The target, a VOC domain-containing protein from Gammaproteobacteria: MSGNSARNTAINGIHHLAFGTKSSKYTYEFYAEKLGMPLVRTENHRQKGGYFRHYFFDMGRDQYLGFFEIHDVGENEEYRTDLSTGLGMPIWVNHIAFDVGSKENFDLLNARCEEKGIAPRRVADHGWCQSLYMVDPNMIMVEFVYTCDPKAFRDQTPEQAYDLLFNTPKEDIPEESRKKSTKVGG

The starting minibinder: DEEEEEEAVIALVLQVAASRSKDAEEFLKEALKLAKRIFEAFGLDDSKITLDTIKEEAKKRGYPLKDFR

Predicted complex (target, then binder):
């Protein structure tokens, strides 16, 4: 048993994520056609006064990316889908990071994105990892990442991670730690 | 190239802004706001994007400025 056995193993990763969309046509084009995440399930539901469509793209490993297209169900029919900018945050704050497993898959995906006309895109080097950033048709930031050195990502103890989170005042934050900064790409 | 990326951003923000704006003024202002956020995040020169730039691109792309909601 490792000293990291505090993880609740009843939690087995992500079954699905869900976000809002105003354009299922463009969302389908982006994820299924351009990125190759096929649409595998759609559920249409009435609610009193309205309806919604909830549908799922296959991101692999029995994990799914879901969207809601909603009509007269929320409190504001002019709802926003720009998950970060719509809430007053920089666009890079709320994002989805998909694992692509390897540098080979990363390069193949980046080439596919170029062929399919997905722009802007930026590659960022996080040391022993690489990320590819883009923006989906809902103004949600999307990242594709592979980890080449998992030990580097897990180089803090739980106590160190806690301490850094709660006991590092603003004045002690190093200026140079911002190289993975507010800008995407290189 | 940067020009291709700038065009892609403008196309995206016009599409997003059109899906929720009530009139042409709100549409153009929203599109400009979103475009500047993406330009900044992706290292594009956001001083080049203005309301006039957005309006010109909306016209080229066939958005009916008087009929937006």
């Amino acid at each position: 048993m490792s000293g990291n056995s505090a993880r609740n193993t009843a939690i087995n990763g992500i079954h699905h994520l869900a976000f809002g969309t105003k354009s299922s046509k463009y969302t389908y084009e982006f994820y299924a056609e351009k990125l190759g995440m096929p649409l595998v399930r759609t559920e249409n539901h009435r609610q009193k006064g309205g309806y919604f469509r909830h549908y799922f793209f296959d991101m692999g490993r029995d994990q799914y990316l879901g969207f809601f297209e909603i009509h007269d169900v929320g409190e504001n029919e002019e709802y926003r889908t720009d998950l970060s900018t719509g809430l007053g945050m920089p666009i890079w704050v709320n994002h989805i990071a998909f694992d692509v497993g390897s540098k080979e898959n990363f390069d193949l995906l980046n080439a596919r994105c170029e062929e399919k006309g997905i722009a802007p895109r930026r590659v960022a080097d996080h040391g022993w990892c690489q990320s590819l950033y883009m923006v989906d048709p809902n103004m949600i930031m999307v990242e594709f990442v592979y980890t080449c050195d998992p030990k580097a990502f897990r180089d803090q103890t739980p106590e160190q991670a806690y301490d850094l989170l709660f006991n590092t005042p603003k004045e002690d934050i190093p200026e140079e730690s911002r190289k993975k900064s507010t800008k995407v790409g290189g | 190239d940067e020009e291709e990326e700038e065009e892609a951003v403008i196309a995206l923000v016009l599409q997003v802004a059109a899906s929720r704006s009530k009139d042409a003024e709100e549409f153009l202002k929203e599109a400009l706001k979103l475009a500047k956020r993406i330009f900044e995040a992706f290292g594009l020169d956001d001083s080049k994007i203005t309301l006039d730039t957005i309006k010109e691109e909306a016209k080229k792309r066939g958005y009916p400025l008087k009929d937006f909601r």

The site combines a largely nonpolar target patch around Pro120, Val135 and Met139, a charged loop around Arg80 and Asp82, and an edge at Lys22 and Tyr26. The binder meets it with its first two helices. All structures and binding effects here are computed, not measured. Each round makes swaps in the template, the best binder so far.

What does S19Q/R37S do to the starting design?

Prediction: The pair is superior by the score and becomes the template. In helix 1, Ser19 only rests against target Lys22, while the longer Gln19 hydrogen-bonds to Lys22 and Thr81. In helix 2, Ser37 gives up most of Arg37's contact with target Thr85. The new bonds plausibly help, but neither swap is tested alone.

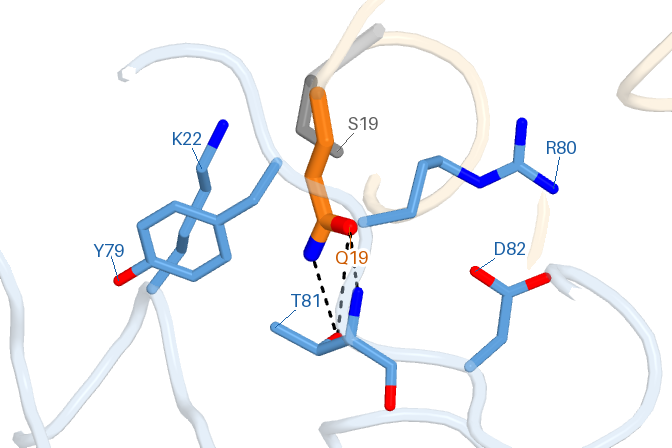
S19Q near target Lys22 and Thr81, with the old binder laid onto the new pose, the old side chain gray, the new orange and target residues blue. Only one of the repeated predictions is pictured each time, with dashes for its possible hydrogen bonds; the discussion ignores those that don't recur across predictions.

How does D1Y/V16A fare?

Prediction: It is inferior by the score. Ala16 keeps target Met139 but, being shorter than valine, loses Asp82, and the binder shifts. Asp1 only grazes the target, and Tyr1 finds no lasting partner.

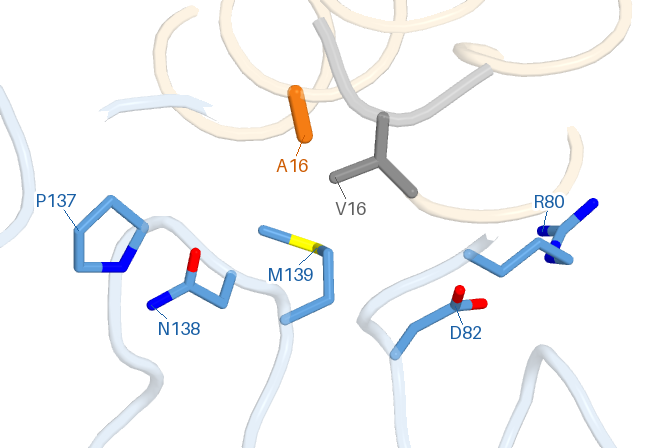
V16A beside target Asp82 and Met139.

What comes of S37Q/I38E?

Prediction: By the score, this variant is far inferior. It has no reliable placement, so its contacts are unknown. Binder Ile38 lies against target Ile91 and Met139, where burying a charge is probably costly, though Gln37 may contribute.

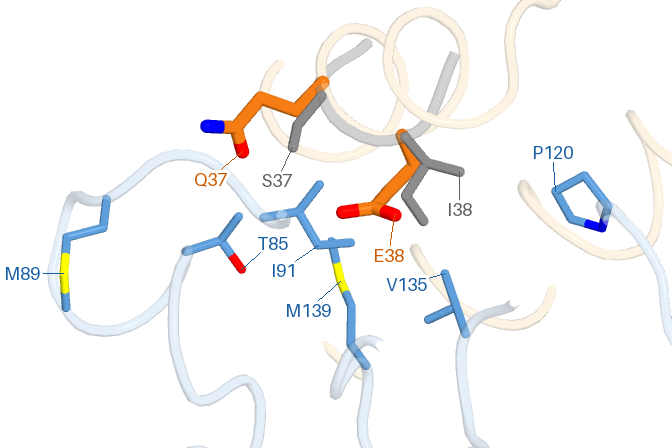
S37Q/I38E near target Thr85, Ile91 and Met139, with the variant laid onto the earlier pose.

And V16I?

Prediction: Isoleucine is superior by the score and joins the template. It retains valine's contacts with target Asp82 and Met139 and adds Arg80 and Asn138. The extra carbon seems to fill the space between two target loops.

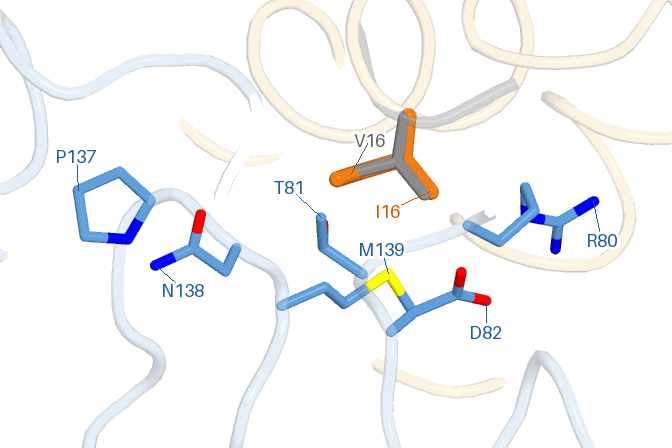
V16I among target Arg80, Asp82, Asn138 and Met139.

What happens with Q15R/K48E?

Prediction: The result is superior by the score, and both swaps carry forward. Like glutamine, binder Arg15 leans on target Tyr26, but it also hydrogen-bonds to the Pro137 backbone. Binder position 48, in a loop, has no steady contact either way, making arginine the likelier contributor.

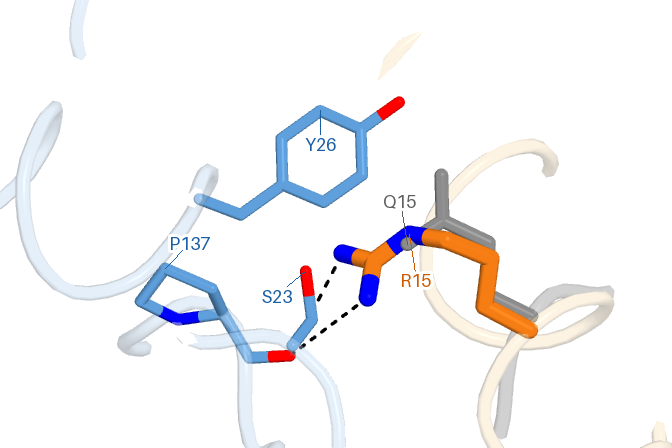
Q15R with target Ser23, Tyr26 and Pro137.

How does K33R/I38V/E40D compare?

Prediction: It is about level by the score, so the template stays. Binder Arg33 gains a hydrogen bond to the target's Thr85 backbone but brings positive charge near Arg80. Val38 loosens isoleucine's contacts with target Ile91 and Met139, and binder position 40 stays uninvolved. Gains and losses may cancel.

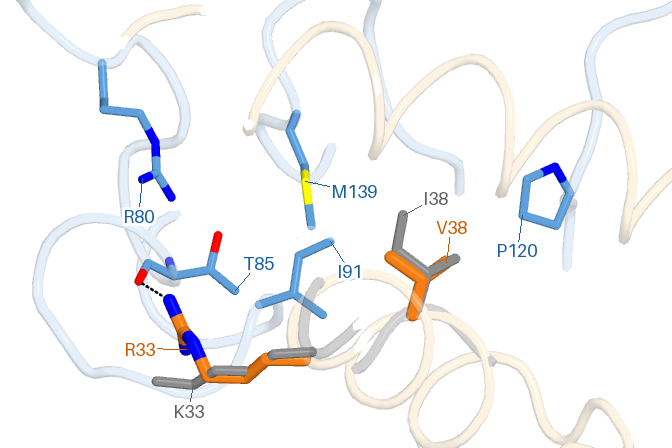
K33R and I38V near target Arg80, Thr85, Ile91 and Met139.

Where does E5D/Q19R/R20V land?

Prediction: The trio is inferior by the score. Binder Arg19 still touches target Lys22 but lacks glutamine's hydrogen bonds to it and Thr81, a plausible cost. Val20 keeps target Arg80 and loses Glu78, while Asp5 sits on Pro120 as glutamate does.

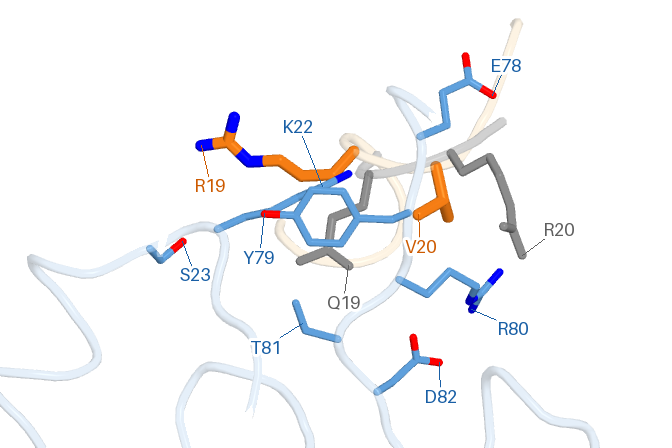
Q19R/R20V by target Lys22, Glu78, Arg80 and Thr81.

What about E5D/R20Y/T53S?

Prediction: This set is superior by the score and forms the new template. Binder Arg20 holds a positive charge near target Arg80. Tyr20 removes that likely repulsion, keeps contact with Glu78 and Arg80, and hydrogen-bonds to the latter. Asp5 stays on target Pro120, and position 53 in helix 3 remains uninvolved. Tyrosine is the probable contributor, though it is not isolated.

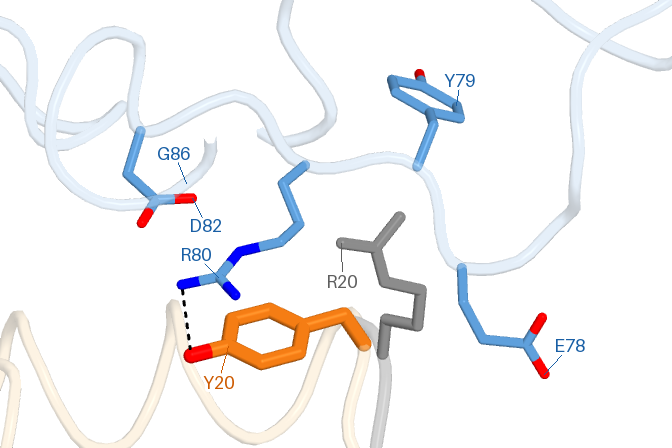
R20Y beside target Glu78 and Arg80.

What does V13Y do?

Prediction: Tyrosine here is far inferior by the score. Binder Val13 only brushes target Met139, Tyr13 has no steady partner, and Tyr20 loses target Glu78. These small changes do not explain so large a drop.

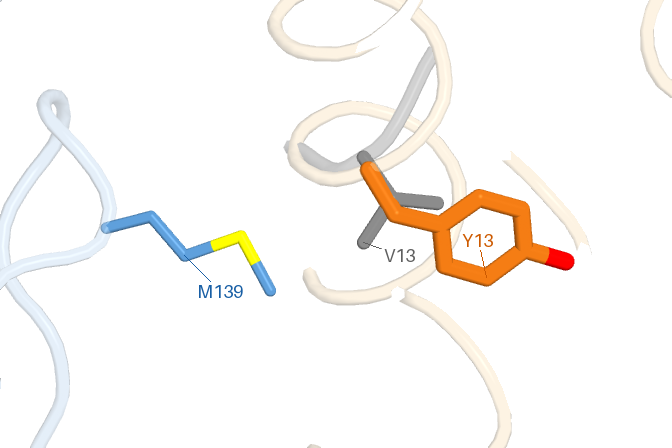
V13Y near target Met139.

How does E30K turn out?

Prediction: The swap is far inferior by the score. Glu30, in binder helix 2, forms a salt bridge with target Arg80, whereas lysine sets two positive charges together. Trading attraction for repulsion is the natural explanation.

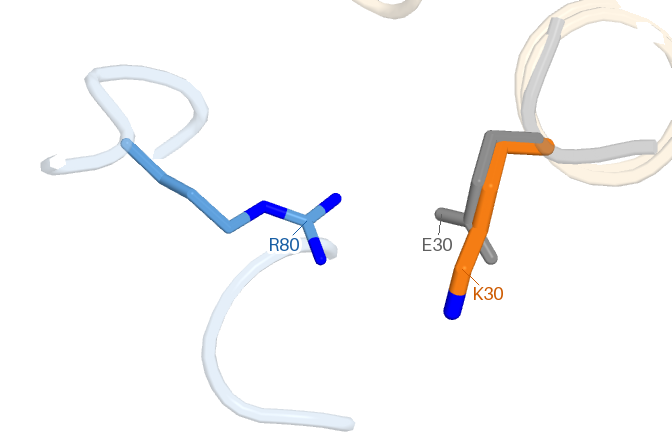
E30K facing target Arg80.

What follows from L12P/Y20F/L34K?

Prediction: The combination is far inferior by the score. No dependable pose emerges, and any of the three could be responsible. Proline may disrupt helix 1 where Leu12 covers target Val135 and Pro137. Phe20 lacks the hydroxyl available for bonding to target Arg80, and Lys34 puts a charge where leucine meets target Thr85 and Met139.

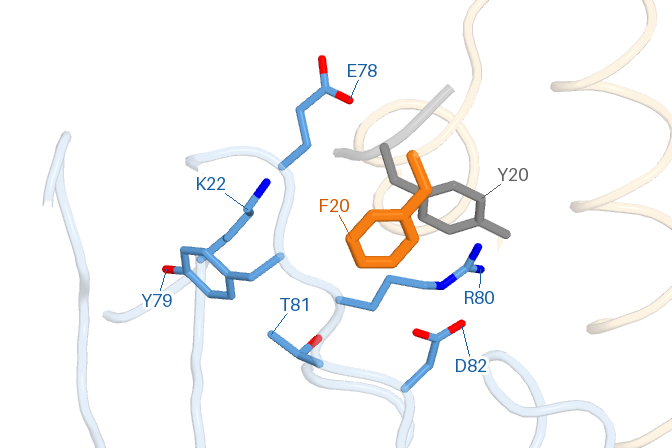
Y20F near target Glu78 and Arg80.

How about E30D/L34F?

Prediction: By the score, the pair is far inferior. Binder Asp30 preserves the salt bridge to target Arg80, and Phe34 adds Asp82 to leucine's partners. However, binder Leu12 and Arg15 both lose their contacts with target Pro137, suggesting that the interface rearranges at a cost.

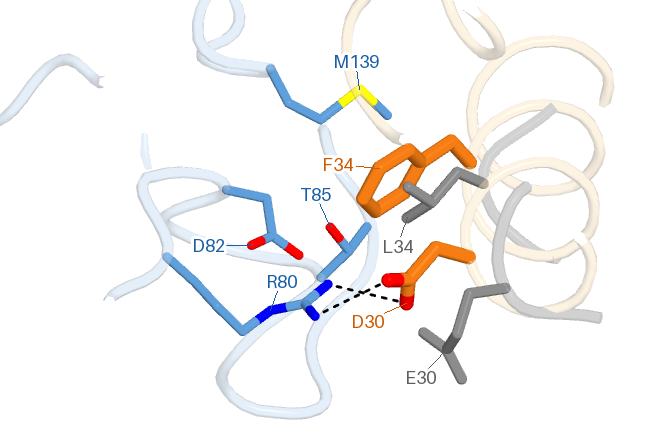
E30D/L34F with target Arg80, Asp82, Thr85 and Met139.

What is the effect of A41G/F42W?

Prediction: This variant is far inferior by the score. Binder Phe42 nestles among target Pro120, Arg121, Arg122, Tyr133, Met134, Val135 and Met141. Trp42 keeps only Pro120 and Arg122, and the pose moves, as if the ring were too large. Gly41 also loses alanine's backbone hydrogen bond to target Arg122 and may loosen helix 2.

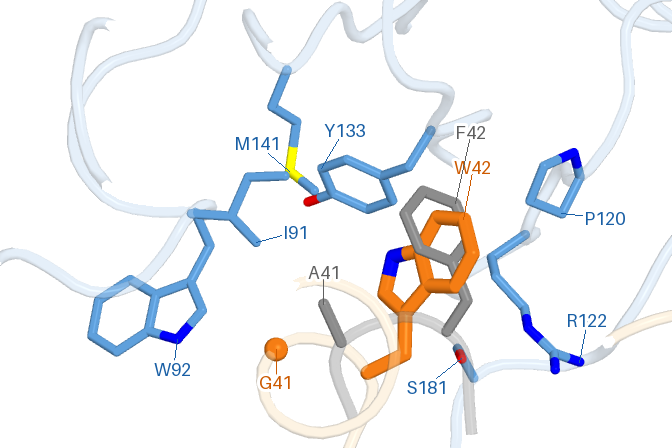
A41G/F42W near target Pro120, Arg122, Tyr133 and Met141.

How does R15M do?

Prediction: Methionine is far inferior by the score. It lies against target Tyr26 and Pro137 but cannot donate arginine's hydrogen bonds to Ser23 and the Pro137 backbone. Nonpolar contact alone appears insufficient at this edge.

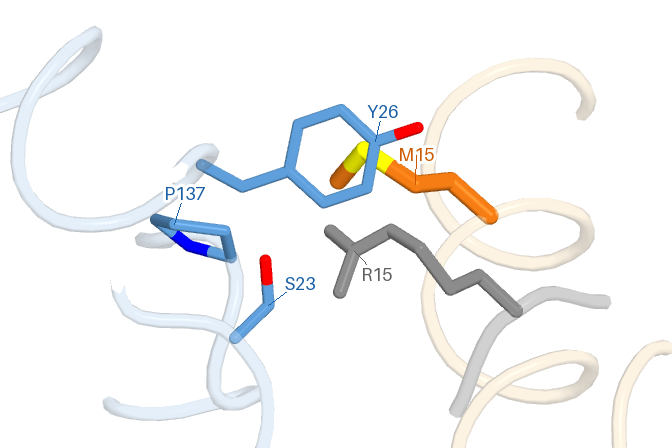
R15M beside target Ser23, Tyr26 and Pro137.

What does L34F do alone?

Prediction: It is far inferior by the score. The binder's ring keeps target Met139 and trades Thr85 for Asp82, while Leu12 and Arg15 again lose their hold on target Pro137. The bulk probably displaces helix 1, and it could account for the E30D/L34F result without any harm from Asp30.

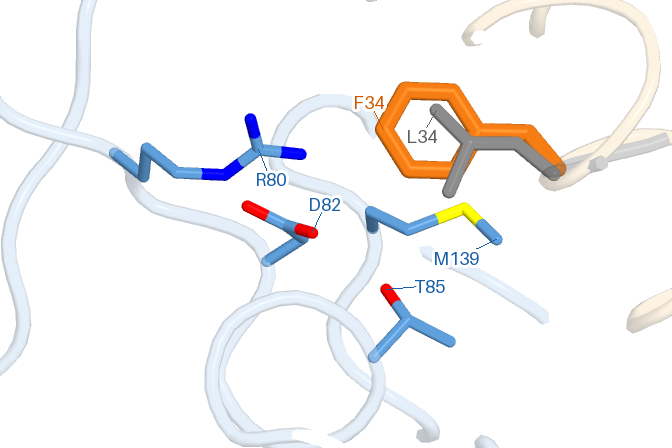
L34F among target Asp82, Thr85 and Met139.

What results from D5L/A8V/I16G?

Prediction: Together they are far inferior by the score. Binder Leu5 keeps target Pro120 and adds Gly185, and Val8 stays on Ala119. Gly16 loses target Asp82 and Asn138, only skimming Met139, and the binder shifts. The missing side chain is a likely cause, consistent with the round containing V16A.

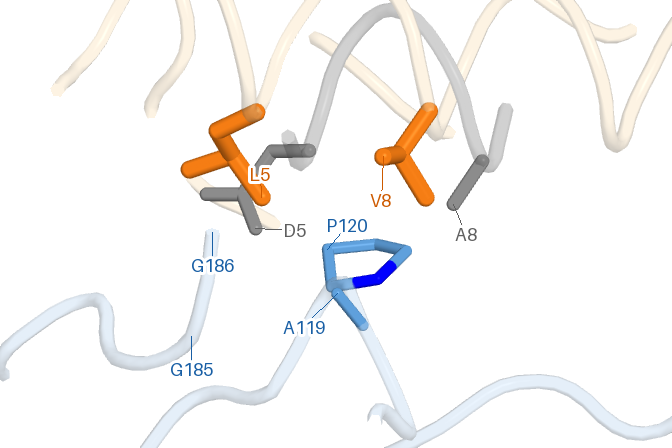
D5L/A8V near target Ala119, Pro120 and Gly185.

How does A8D/S37L compare?

Prediction: It proves far inferior by the score. Binder Leu37 meets target Thr85 more fully than serine does, but Asp8 loses alanine's contact with Ala119. Binder Asp5 and Leu12 also leave target Pro120 and Val135, respectively. A charge facing this nonpolar patch may unseat helix 1.

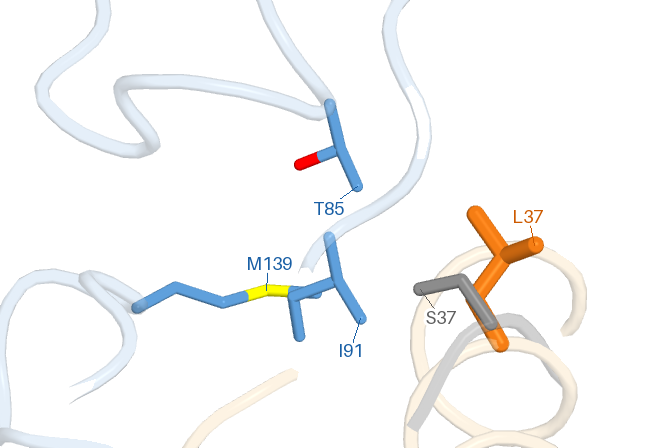
S37L beside target Thr85, Ile91 and Met139.

And S37W/F42Y?

Prediction: The pair is far inferior by the score. Binder Trp37 spreads over target Thr85, Gly88, Met89 and Pro90, which serine largely leaves free. Tyr42 keeps most of phenylalanine's partners and hydrogen-bonds to the target's Met134 backbone, but loses Tyr133. The added contacts do not explain the drop, though burying a hydroxyl could be costly.

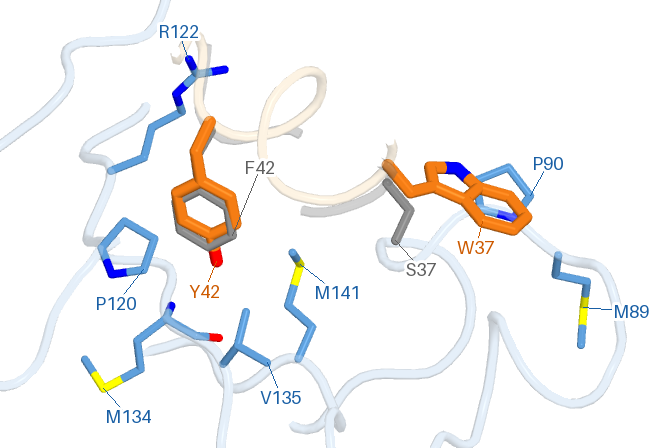
S37W/F42Y with target Met89, Pro90, Pro120 and Met134.

The best design overall is the template from the E5D/R20Y/T53S round. It carries E5D/Q15R/V16I/S19Q/R20Y/R37S/K48E/T53S, has a confidently modelled interface and is far superior to the start by the score.

Its sequence: DEEEDEEAVIALVLRIAAQYSKDAEEFLKEALKLAKSIFEAFGLDDSEITLDSIKEEAKKRGYPLKDFR

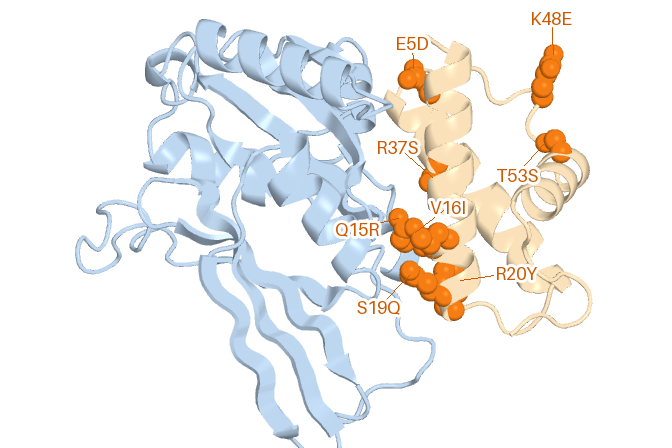
The final complex, with the target pale blue, the binder pale orange and side chains that differ from the start as orange spheres.

What does this target want from a binder?

The predictions favor closely fitted nonpolar side chains at the centre: binder Phe42 between target Pro120 and Met141, Leu12 on Val135 and Pro137, Ala8 on Ala119, and Ile16, Leu34 and Ile38 around Met139. At the rim they favor polar partners: binder Arg15 bonding to target Ser23 and the Pro137 backbone, Gln19 to Lys22 and Ser23, and Tyr20 and Glu30 to Arg80.

Single swaps argue against lysine at binder position 30, methionine at 15, and aromatic bulk at 13 or 34. Less certainly, since these changes come in groups, the predictions disfavor shrinking position 16, enlarging 37 or 42, placing proline at 12, and putting charges at 8, 34 or 38.